User: The target is a peptidyl-prolyl cis-trans isomerase, with this sequence: MSKYESVEARASYGIGLNMGEQLASNPFDGLDIDAVTAGIATAFNKEPSEVAPEDLQAAFEEIQKRMQAQKEEEAKAQIQAGVDFLKENGARDEVTVTDTGLQYEVLAEGEGESPTAEDKVKVHYHGTFIDGQVFDSSVQRGEPVEFPANGVIAGWTEALQLMKPGSKFKLAVPHQLAYGEQGAGGAIPPYTTLCFEVELLEVVK

The starting binder is this nanobody: QVQLQESGGGLVQPGGSLRLSCAASGTISGLFSVGWYRQAPGKERELVASIVLADGINYAESVEGRFTISRDNVKNTLYLQMNSLKPEDTAMYYCRDYYSGSWGQGTQVTVSS

Predicted complex (target, then binder):
């Protein structure tokens, strides 16, 4: 027979499942689920802690310190990968490197006036990480997009002002001109260099 | 696989307001490039508002100035604030995550006196 036959037992087990799912979603190395369970029981039963408050605080601080150090090592690796890519790409004869560090290659030249930062533009774009993995593409959707030239990442704002209607540029955008230290939600990690193909379809004055 | 759930639709008088929500679950895309669409009976789905490249916002001409798209990456939720509603805004409203290509099930908005 099931251990959790009563409504009370099933509900209690469900509470435990929710807690476990939360812990498993972002654990630290060495998380001890038996210790967590014991702490829950101790607190629920109003028993004295087996660990002094200052020792608990020191343990949490050490864990936070280790997590921060790991984030810093991951950041260094991400930054270095971007630096290495930009060095190789920027050495190509076809690529212009601007004073900001933006890199671009002209794939097609357009005609007319370039947008100002305040102009609305209509574009197609294809965005990839430096390994070629796609993170966003209006081309794949088959649907161009419109927005103010200054309403997007700084590398795009700069690039769009160098483009004329009908131009197609290939961009390599250092993270400082993209989403920087923060990244963008779950889609773009911190310190990520990004690549784009951008086709300027129309400048809407 | 991203699952999208819209809510907040309903019946409202002309000139009224509604706030639609689209909760995302499953894979973590962070709602990077997303949009709201609507479909009236017998018509094709049309874009209402979008956010692309995290920050590039666009609105359909028919709703500009009345609707506001926004998102909360902590709650993984996309919003559409709809003000000054008109009978022609009556439609089933859908959210879409562009990365996964997923659509929600839709929420009905009806504007009538």
């Amino acid at each position: 027979m099931s251990k959790y036959e009563s409504v009370e037992a099933r509900a209690s087990y469900g509470i435990g499942l929710n807690m476990g799912e939360q812990l498993a979603s972002n654990p630290f190395d060495g998380l001890d689920i038996d210790a967590v369970t014991a702490g829950i029981a101790t607190a629920f039963n109003k028993e004295p802690s087996e660990v002094a408050p200052e020792d608990l605080q020191a343990a949490f601080e050490e864990i936070q310190k280790r997590m921060q150090a790991q984030k810093e090592e991951e950041a260094k690796a991400q930054i270095q990968a971007g630096v290495d890519f930009l060095k190789e790409n920027g050495a190509r004869d076809e690529v212009t490197v601007t004073d900001t560090g933006l890199q671009y290659e002209v794939l097609a030249e357009g005609e007319g006036e370039s947008p100002t930062a305040e102009d609305k533009v209509k574009v197609h774009y294809h965005g990839t990480f430096i390994d070629g993995q796609v993170f966003d593409s209006s081309v794949q959707r088959g649907e161009p997009v419109e927005f103010p030239a200054n309403g997007v990442i700084a590398g795009w704002t700069e690039a769009l002002q160098l483009m004329k209607p009908g131009s197609k540029f290939k961009l390599a955008v250092p993270h400082q001109l993209a989403y920087g230290e923060q990244g963008a939600g779950g889609a773009i990690p911190p310190y990520t260099t990004l690549c784009f193909e951008v086709e300027l379809l129309e400048v809407v004055k | 696989q991203v699952q999208l759930q819209e809510s907040g639709g309903g019946l409202v008088q002309p000139g009224g307001s509604l706030r639609l929500s689209c909760a995302a679950s499953g894979t973590i895309s962070g709602l990077f490039s997303v949009g709201w669409y609507r479909q009236a009976p017998g018509k094709e789905r049309e874009l209402v508002a979008s956010i692309v490249l995290a920050d590039g916002i666009n609105y359909a001409e028919s709703v500009e100035g009345r609707f506001t798209i926004s998102r909360d990456n902590v709650k993984n939720t996309l919003y559409l604030q709809m003000n000054s509603l008109k009978p022609e805004d009556t439609a089933m409203y859908y959210c879409r995550d562009y990365y996964s290509g997923s659509w929600g099930q839709g929420t009905q908005v009806t504007v009538s006196s």

How does it sit?

Model: All structures and binding outcomes here are predicted, not measured. Numbering is sequential along each chain, with no antibody scheme.

In CDR1, the binder's F32 lies against the target's F135, D136, Y179, A184, A187 and I188, and S33 hydrogen-bonds to D136. In CDR2, V52, L53 and N58 meet a surface that includes the target's Y125, V145, E146, F147 and W156. CDR3 rests Y98 on the target's R141 and Y99 on F135, while framework Y37 hydrogen-bonds to the target's E143.

User: What does G56A do to the binder?

Model: G56, in CDR2, only grazes the target's F147, G151 and V152. The variant is predicted to bind more tightly and becomes the running best. The new methyl group packs against F147, probably covering nonpolar surface that glycine leaves open.

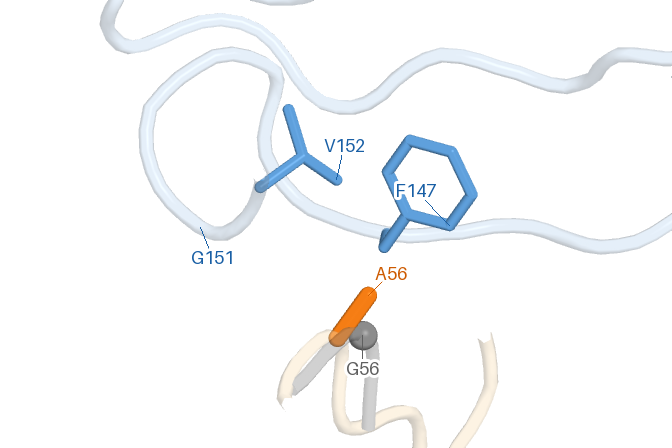
G56A beside the target's F147, G151 and V152, with the old residue in gray, the new in orange and the target in blue. Dashes in these pictures mark polar contacts in a single prediction; the text counts only contacts that most of the models share.

User: And adding I28S with A56I?

Model: I28, in CDR1, just brushes the target's G186, and A56 touches F147. Predicted binding tightens again, so both substitutions join the running best. S28 has no steady contact, but I56 reaches V152 as well as F147, while the binder's V52 leaves V145 and F147. Fuller coverage of the hydrophobic patch is a plausible reason, though the pair shares the credit.

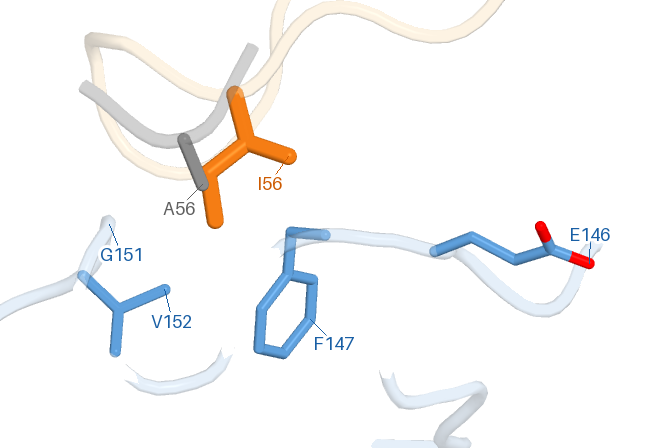
A56I with the target's E146, F147, G151 and V152.

User: What about S29K with Y98K?

Model: S29, in CDR1, makes a backbone hydrogen bond with the target's G186 and touches A187; Y98 lies on R141. This variant is predicted to bind far more weakly and is set aside. K29 hardly touches that loop. K98 forms a salt bridge with the target's E143 but brings positive charge close to R141. Either the lost hydrogen bond or the repulsion could contribute.

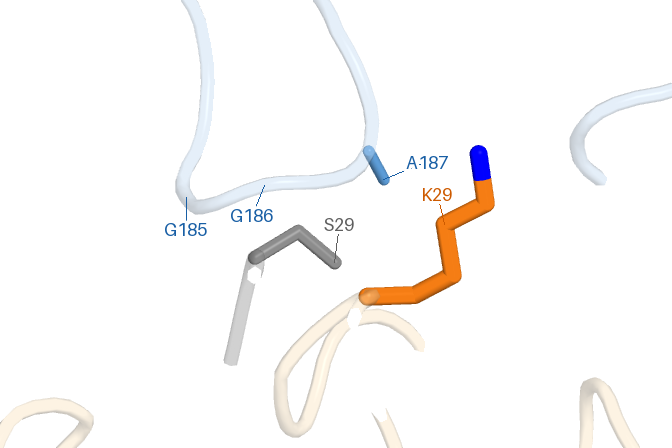
S29K near the target's G185, G186 and A187.

User: Suppose Y98K comes with Y99I.

Model: Y98 touches the target's R141, while Y99 packs on F135 and hydrogen-bonds to Q133. Predicted binding is about the same, and the running best stands. K98 again pairs with E143 beside R141, and I99 only skims F135 and D136. The contacts do not explain why this costs so little.

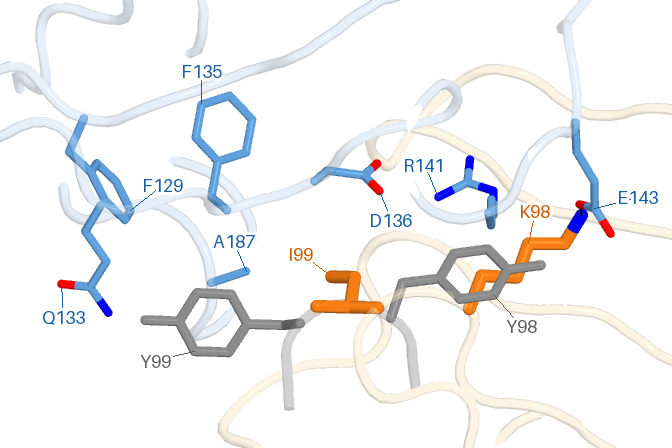
Y98K and Y99I with target residues including Q133, F135, R141 and E143.

User: And S29K with Y99I?

Model: S29 holds the target's G186 and A187, and Y99 holds Q133 and F135. The pair is predicted to bind more weakly, so neither stays. K29 packs on the loop, with the backbone hydrogen bond now going to A187. I99 keeps F135 but has no hydroxyl for Q133, and the binder's F32 loses Y179. Those losses may matter, but the two substitutions cannot be separated here.

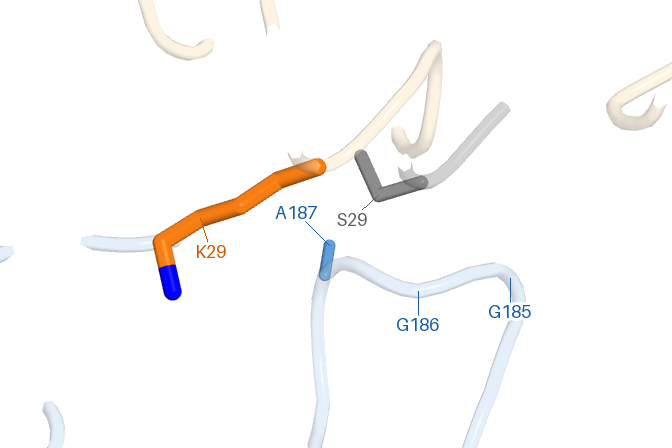
S29K alongside the target's G185, G186 and A187.

User: How does S28D with L53V fare?

Model: S28 has no regular partner. L53 packs on the target's Y125, D136 and W156, and its backbone hydrogen-bonds to D136 and Y179. The variant is predicted to bind more weakly and is dropped. D28 barely reaches the target's S25. V53 keeps Y125 and W156 and gains F196, but the Y179 bond passes to the binder's A54. The shorter, branched valine may seat the loop less well, although D28 could contribute.

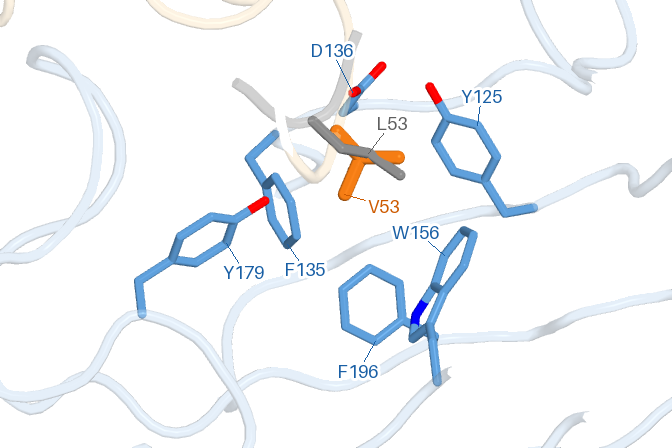
L53V among the target's Y125, F135, D136, W156, Y179 and F196.

User: What happens with F32L and L53Y?

Model: F32 sits against the target's F135, Y179, A184, A187 and I188, and L53 against Y125, D136 and W156. Much weaker binding is predicted, and the running best is unchanged. No reliable pose emerges, so the new contacts are unknown. Leucine may underfill the space at 32, or tyrosine may crowd the pocket at 53.

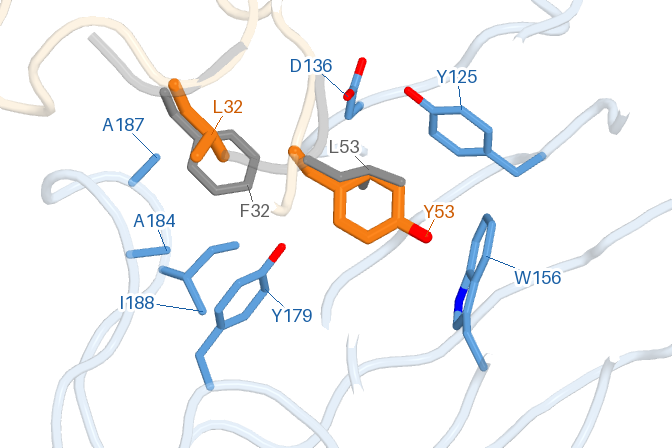
F32L and L53Y with target residues including Y125, W156, Y179 and I188.

User: And L53F with Y98D?

Model: L53 occupies the pocket by the target's Y125 and W156, and Y98 leans on R141. This pair is also predicted to bind far more weakly and is discarded. The model cannot place it confidently. A rigid ring may not fit where leucine does, but the aspartate could also be responsible.

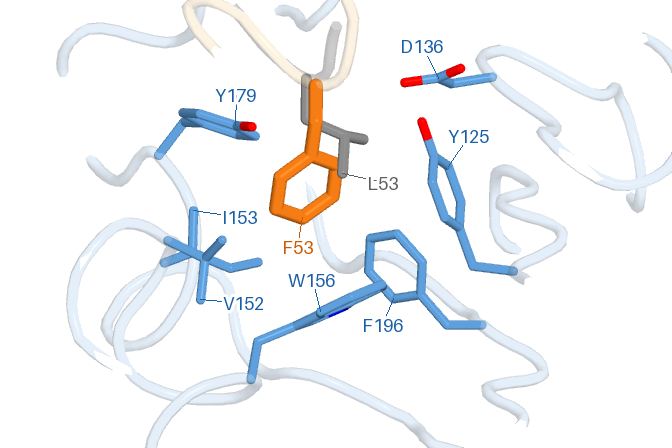
L53F with target residues including Y125, W156, Y179 and F196.

User: What about L53R with N58Y?

Model: L53 lies in that same pocket, while N58 touches the target's V145 and hydrogen-bonds to the backbone of E146. The variant is predicted to bind much more weakly and is not kept. Its placement is again uncertain. Burying arginine's charge among aromatic rings is probably costly, and tyrosine may disrupt the bond at 58.

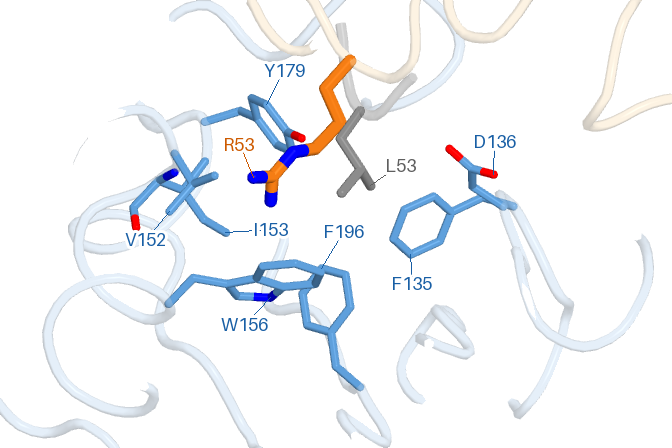
L53R laid onto the earlier design's pose, with target residues including D136, W156, Y179 and F196.

User: And S29D with Y98N?

Model: S29 contacts the target's G186 and A187, and Y98 contacts R141. Together these substitutions are predicted to bind more tightly, giving a new running best. D29 keeps the backbone bond with G186, adds a side-chain hydrogen bond to that residue's backbone, and touches G185. N98 still packs on R141, and the binder's F32 gains D136 and G186. Aspartate is a good acceptor for exposed backbone NH groups, so it may steady this glycine-rich loop, though neither substitution is tested alone.

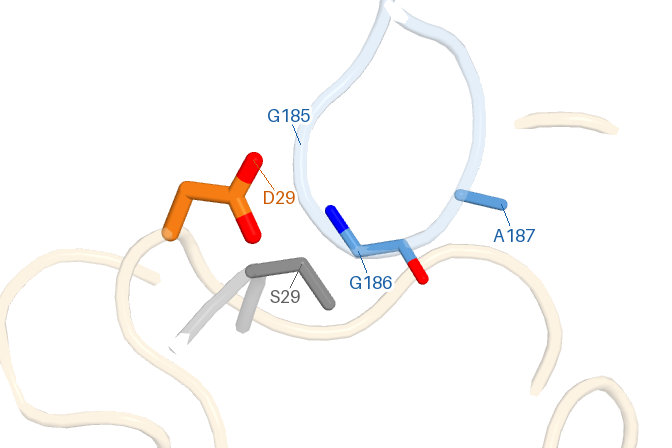
S29D next to the target's G185, G186 and A187.

User: What does Y99I do by itself?

Model: Y99 now packs on the target's F135 and A187 and hydrogen-bonds to Q133. The variant is predicted to bind more weakly, so tyrosine stays. I99 scarcely touches F135 and A187, and the binder loses both D29's backbone-to-backbone bond with G186 and F32's contact there. Tyrosine's reach and hydroxyl seem useful in this setting.

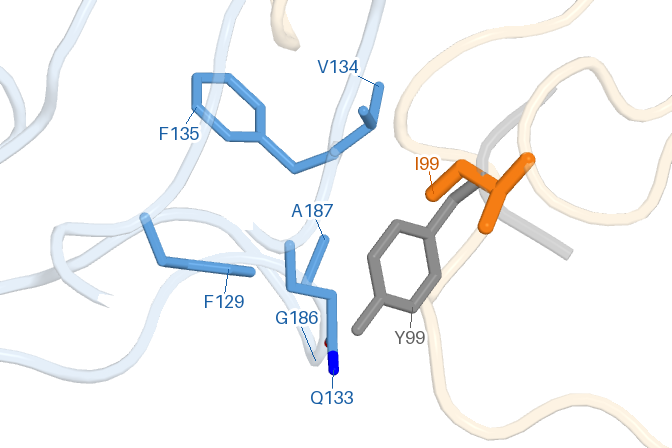
Y99I with target residues including Q133, F135, G186 and A187.

User: And N98K alone?

Model: N98 rests on the target's R141. With lysine, predicted binding is far weaker, so asparagine remains. K98 makes the E143 salt bridge but sits near R141's like charge, and CDR1's hold on G186 loosens. A salt bridge evidently guarantees no gain. Repulsion may contribute, but the earlier neutral result for Y98K with Y99I suggests the cost depends on the surrounding residues.

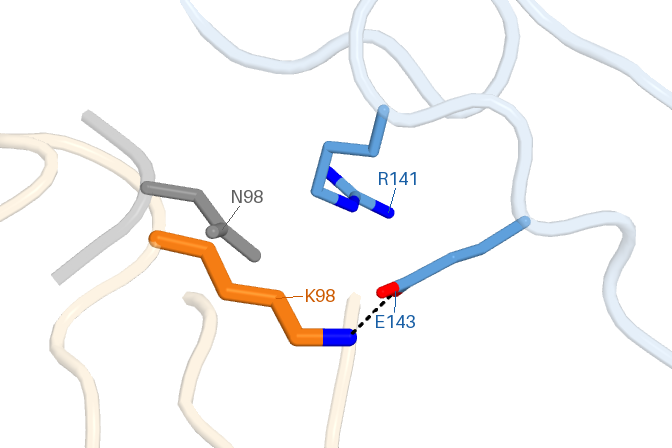
N98K between the target's R141 and E143.

User: What if I56G restores the starting residue?

Model: I56 covers the target's F147 and V152. The reversion is predicted to bind far more weakly and is left behind. G56 only brushes F147 and G151, and the binder's V52 regains V145 and F147 without making up the loss. This isolates position 56 and supports the idea that it needs hydrophobic bulk.

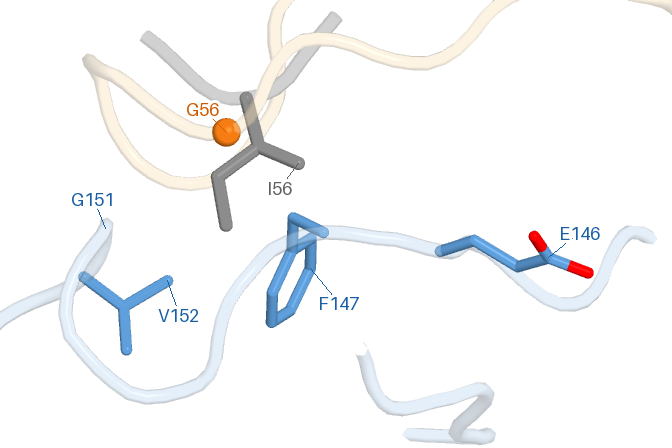
I56G facing the target's E146, F147, G151 and V152.

User: And I56T?

Model: The isoleucine being replaced again spans the target's F147 and V152. Predicted binding is much weaker, and I56 is retained. T56 touches F147 but misses V152, and CDR1 loses some contact with G186. Threonine branches like isoleucine but is shorter and polar, which probably suits this nonpolar patch poorly.

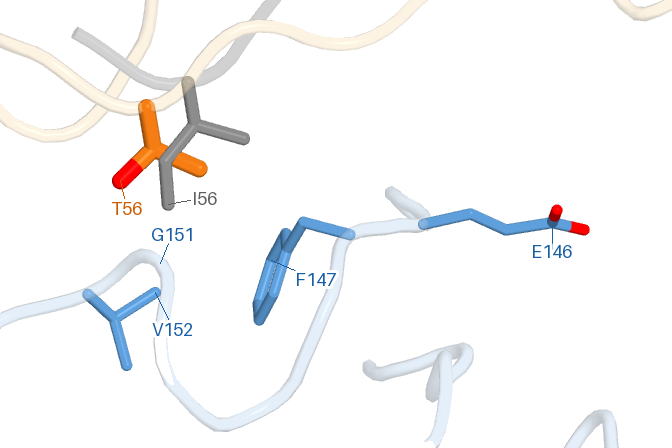
T56 in place of I56, near the target's E146, F147, G151 and V152.

User: How do N98K and Y99I behave together?

Model: N98 meets the target's R141, and Y99 meets Q133, F135 and A187. The combination is predicted to bind more weakly and is not carried forward. K98 again bridges to E143 near R141, while I99 shifts onto D136. The drop is milder than for N98K alone, so the effects do not simply add, and the contacts do not show why.

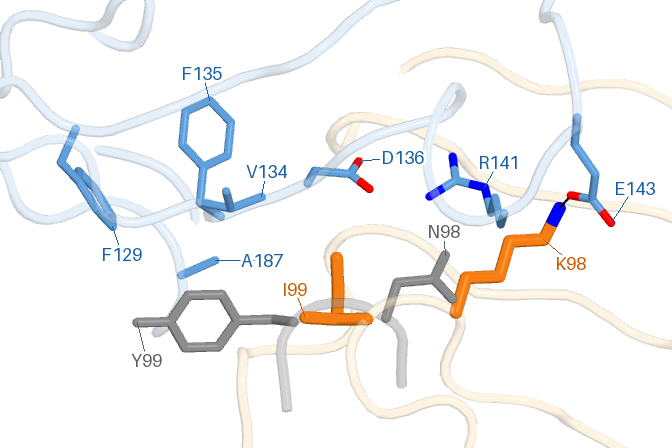
N98K and Y99I with target residues including F135, D136, R141 and E143.

User: What about R96I?

Model: R96, in CDR3, only grazes the target's R141. The variant is predicted to bind more weakly, so arginine stays. I96 has no lasting target contact, and the binder's Y37 stops packing on E143. R96 may support neighboring residues, since its slight direct contact explains little.

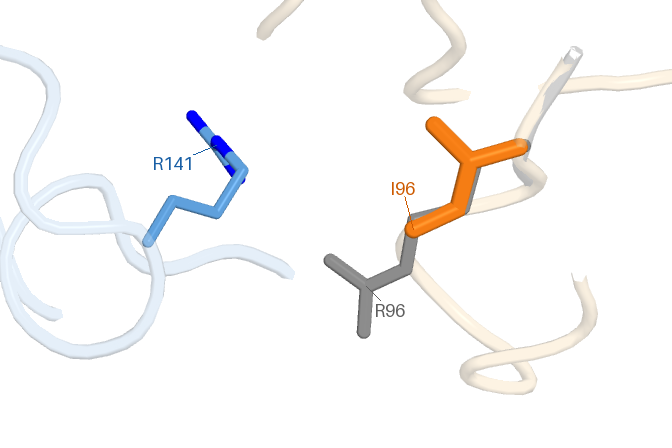
R96I near the target's R141.

User: Which design is best overall, and what does this target want?

Model: The best carries I28S, S29D, G56I and Y98N. It is predicted to bind far more tightly than the start, with a confidently modelled interface.

Its sequence is: QVQLQESGGGLVQPGGSLRLSCAASGTSDGLFSVGWYRQAPGKERELVASIVLADIINYAESVEGRFTISRDNVKNTLYLQMNSLKPEDTAMYYCRDNYSGSWGQGTQVTVSS

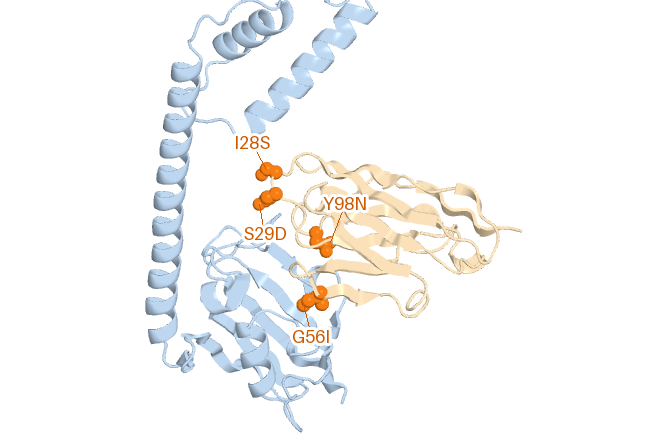
The final complex, with the target in pale blue, the binder in pale orange and side chains that differ from the start as orange spheres.

The predictions favor a hydrophobic center. The clearest preference is at binder position 56, where isoleucine spans the target's F147 and V152. F32 lies among the target's F135, Y179 and the A184 to I188 loop, and L53 fits against Y125 and W156. Every variant that changes either one is predicted to bind more weakly, though always with a second substitution present.

Around that center, they favor Y99 reaching the target's Q133 and F135, and the pairing of D29 at the G186 backbone with a neutral N98 beside R141. The binder's S33, Y37 and N58 supply hydrogen bonds to D136, E143 and the E146 backbone, and R96 is worth keeping. They argue against glycine or threonine at 56, isoleucine at 99 and lysine at 98, and, less directly, against lysine at 29 and aromatic or charged side chains at 53.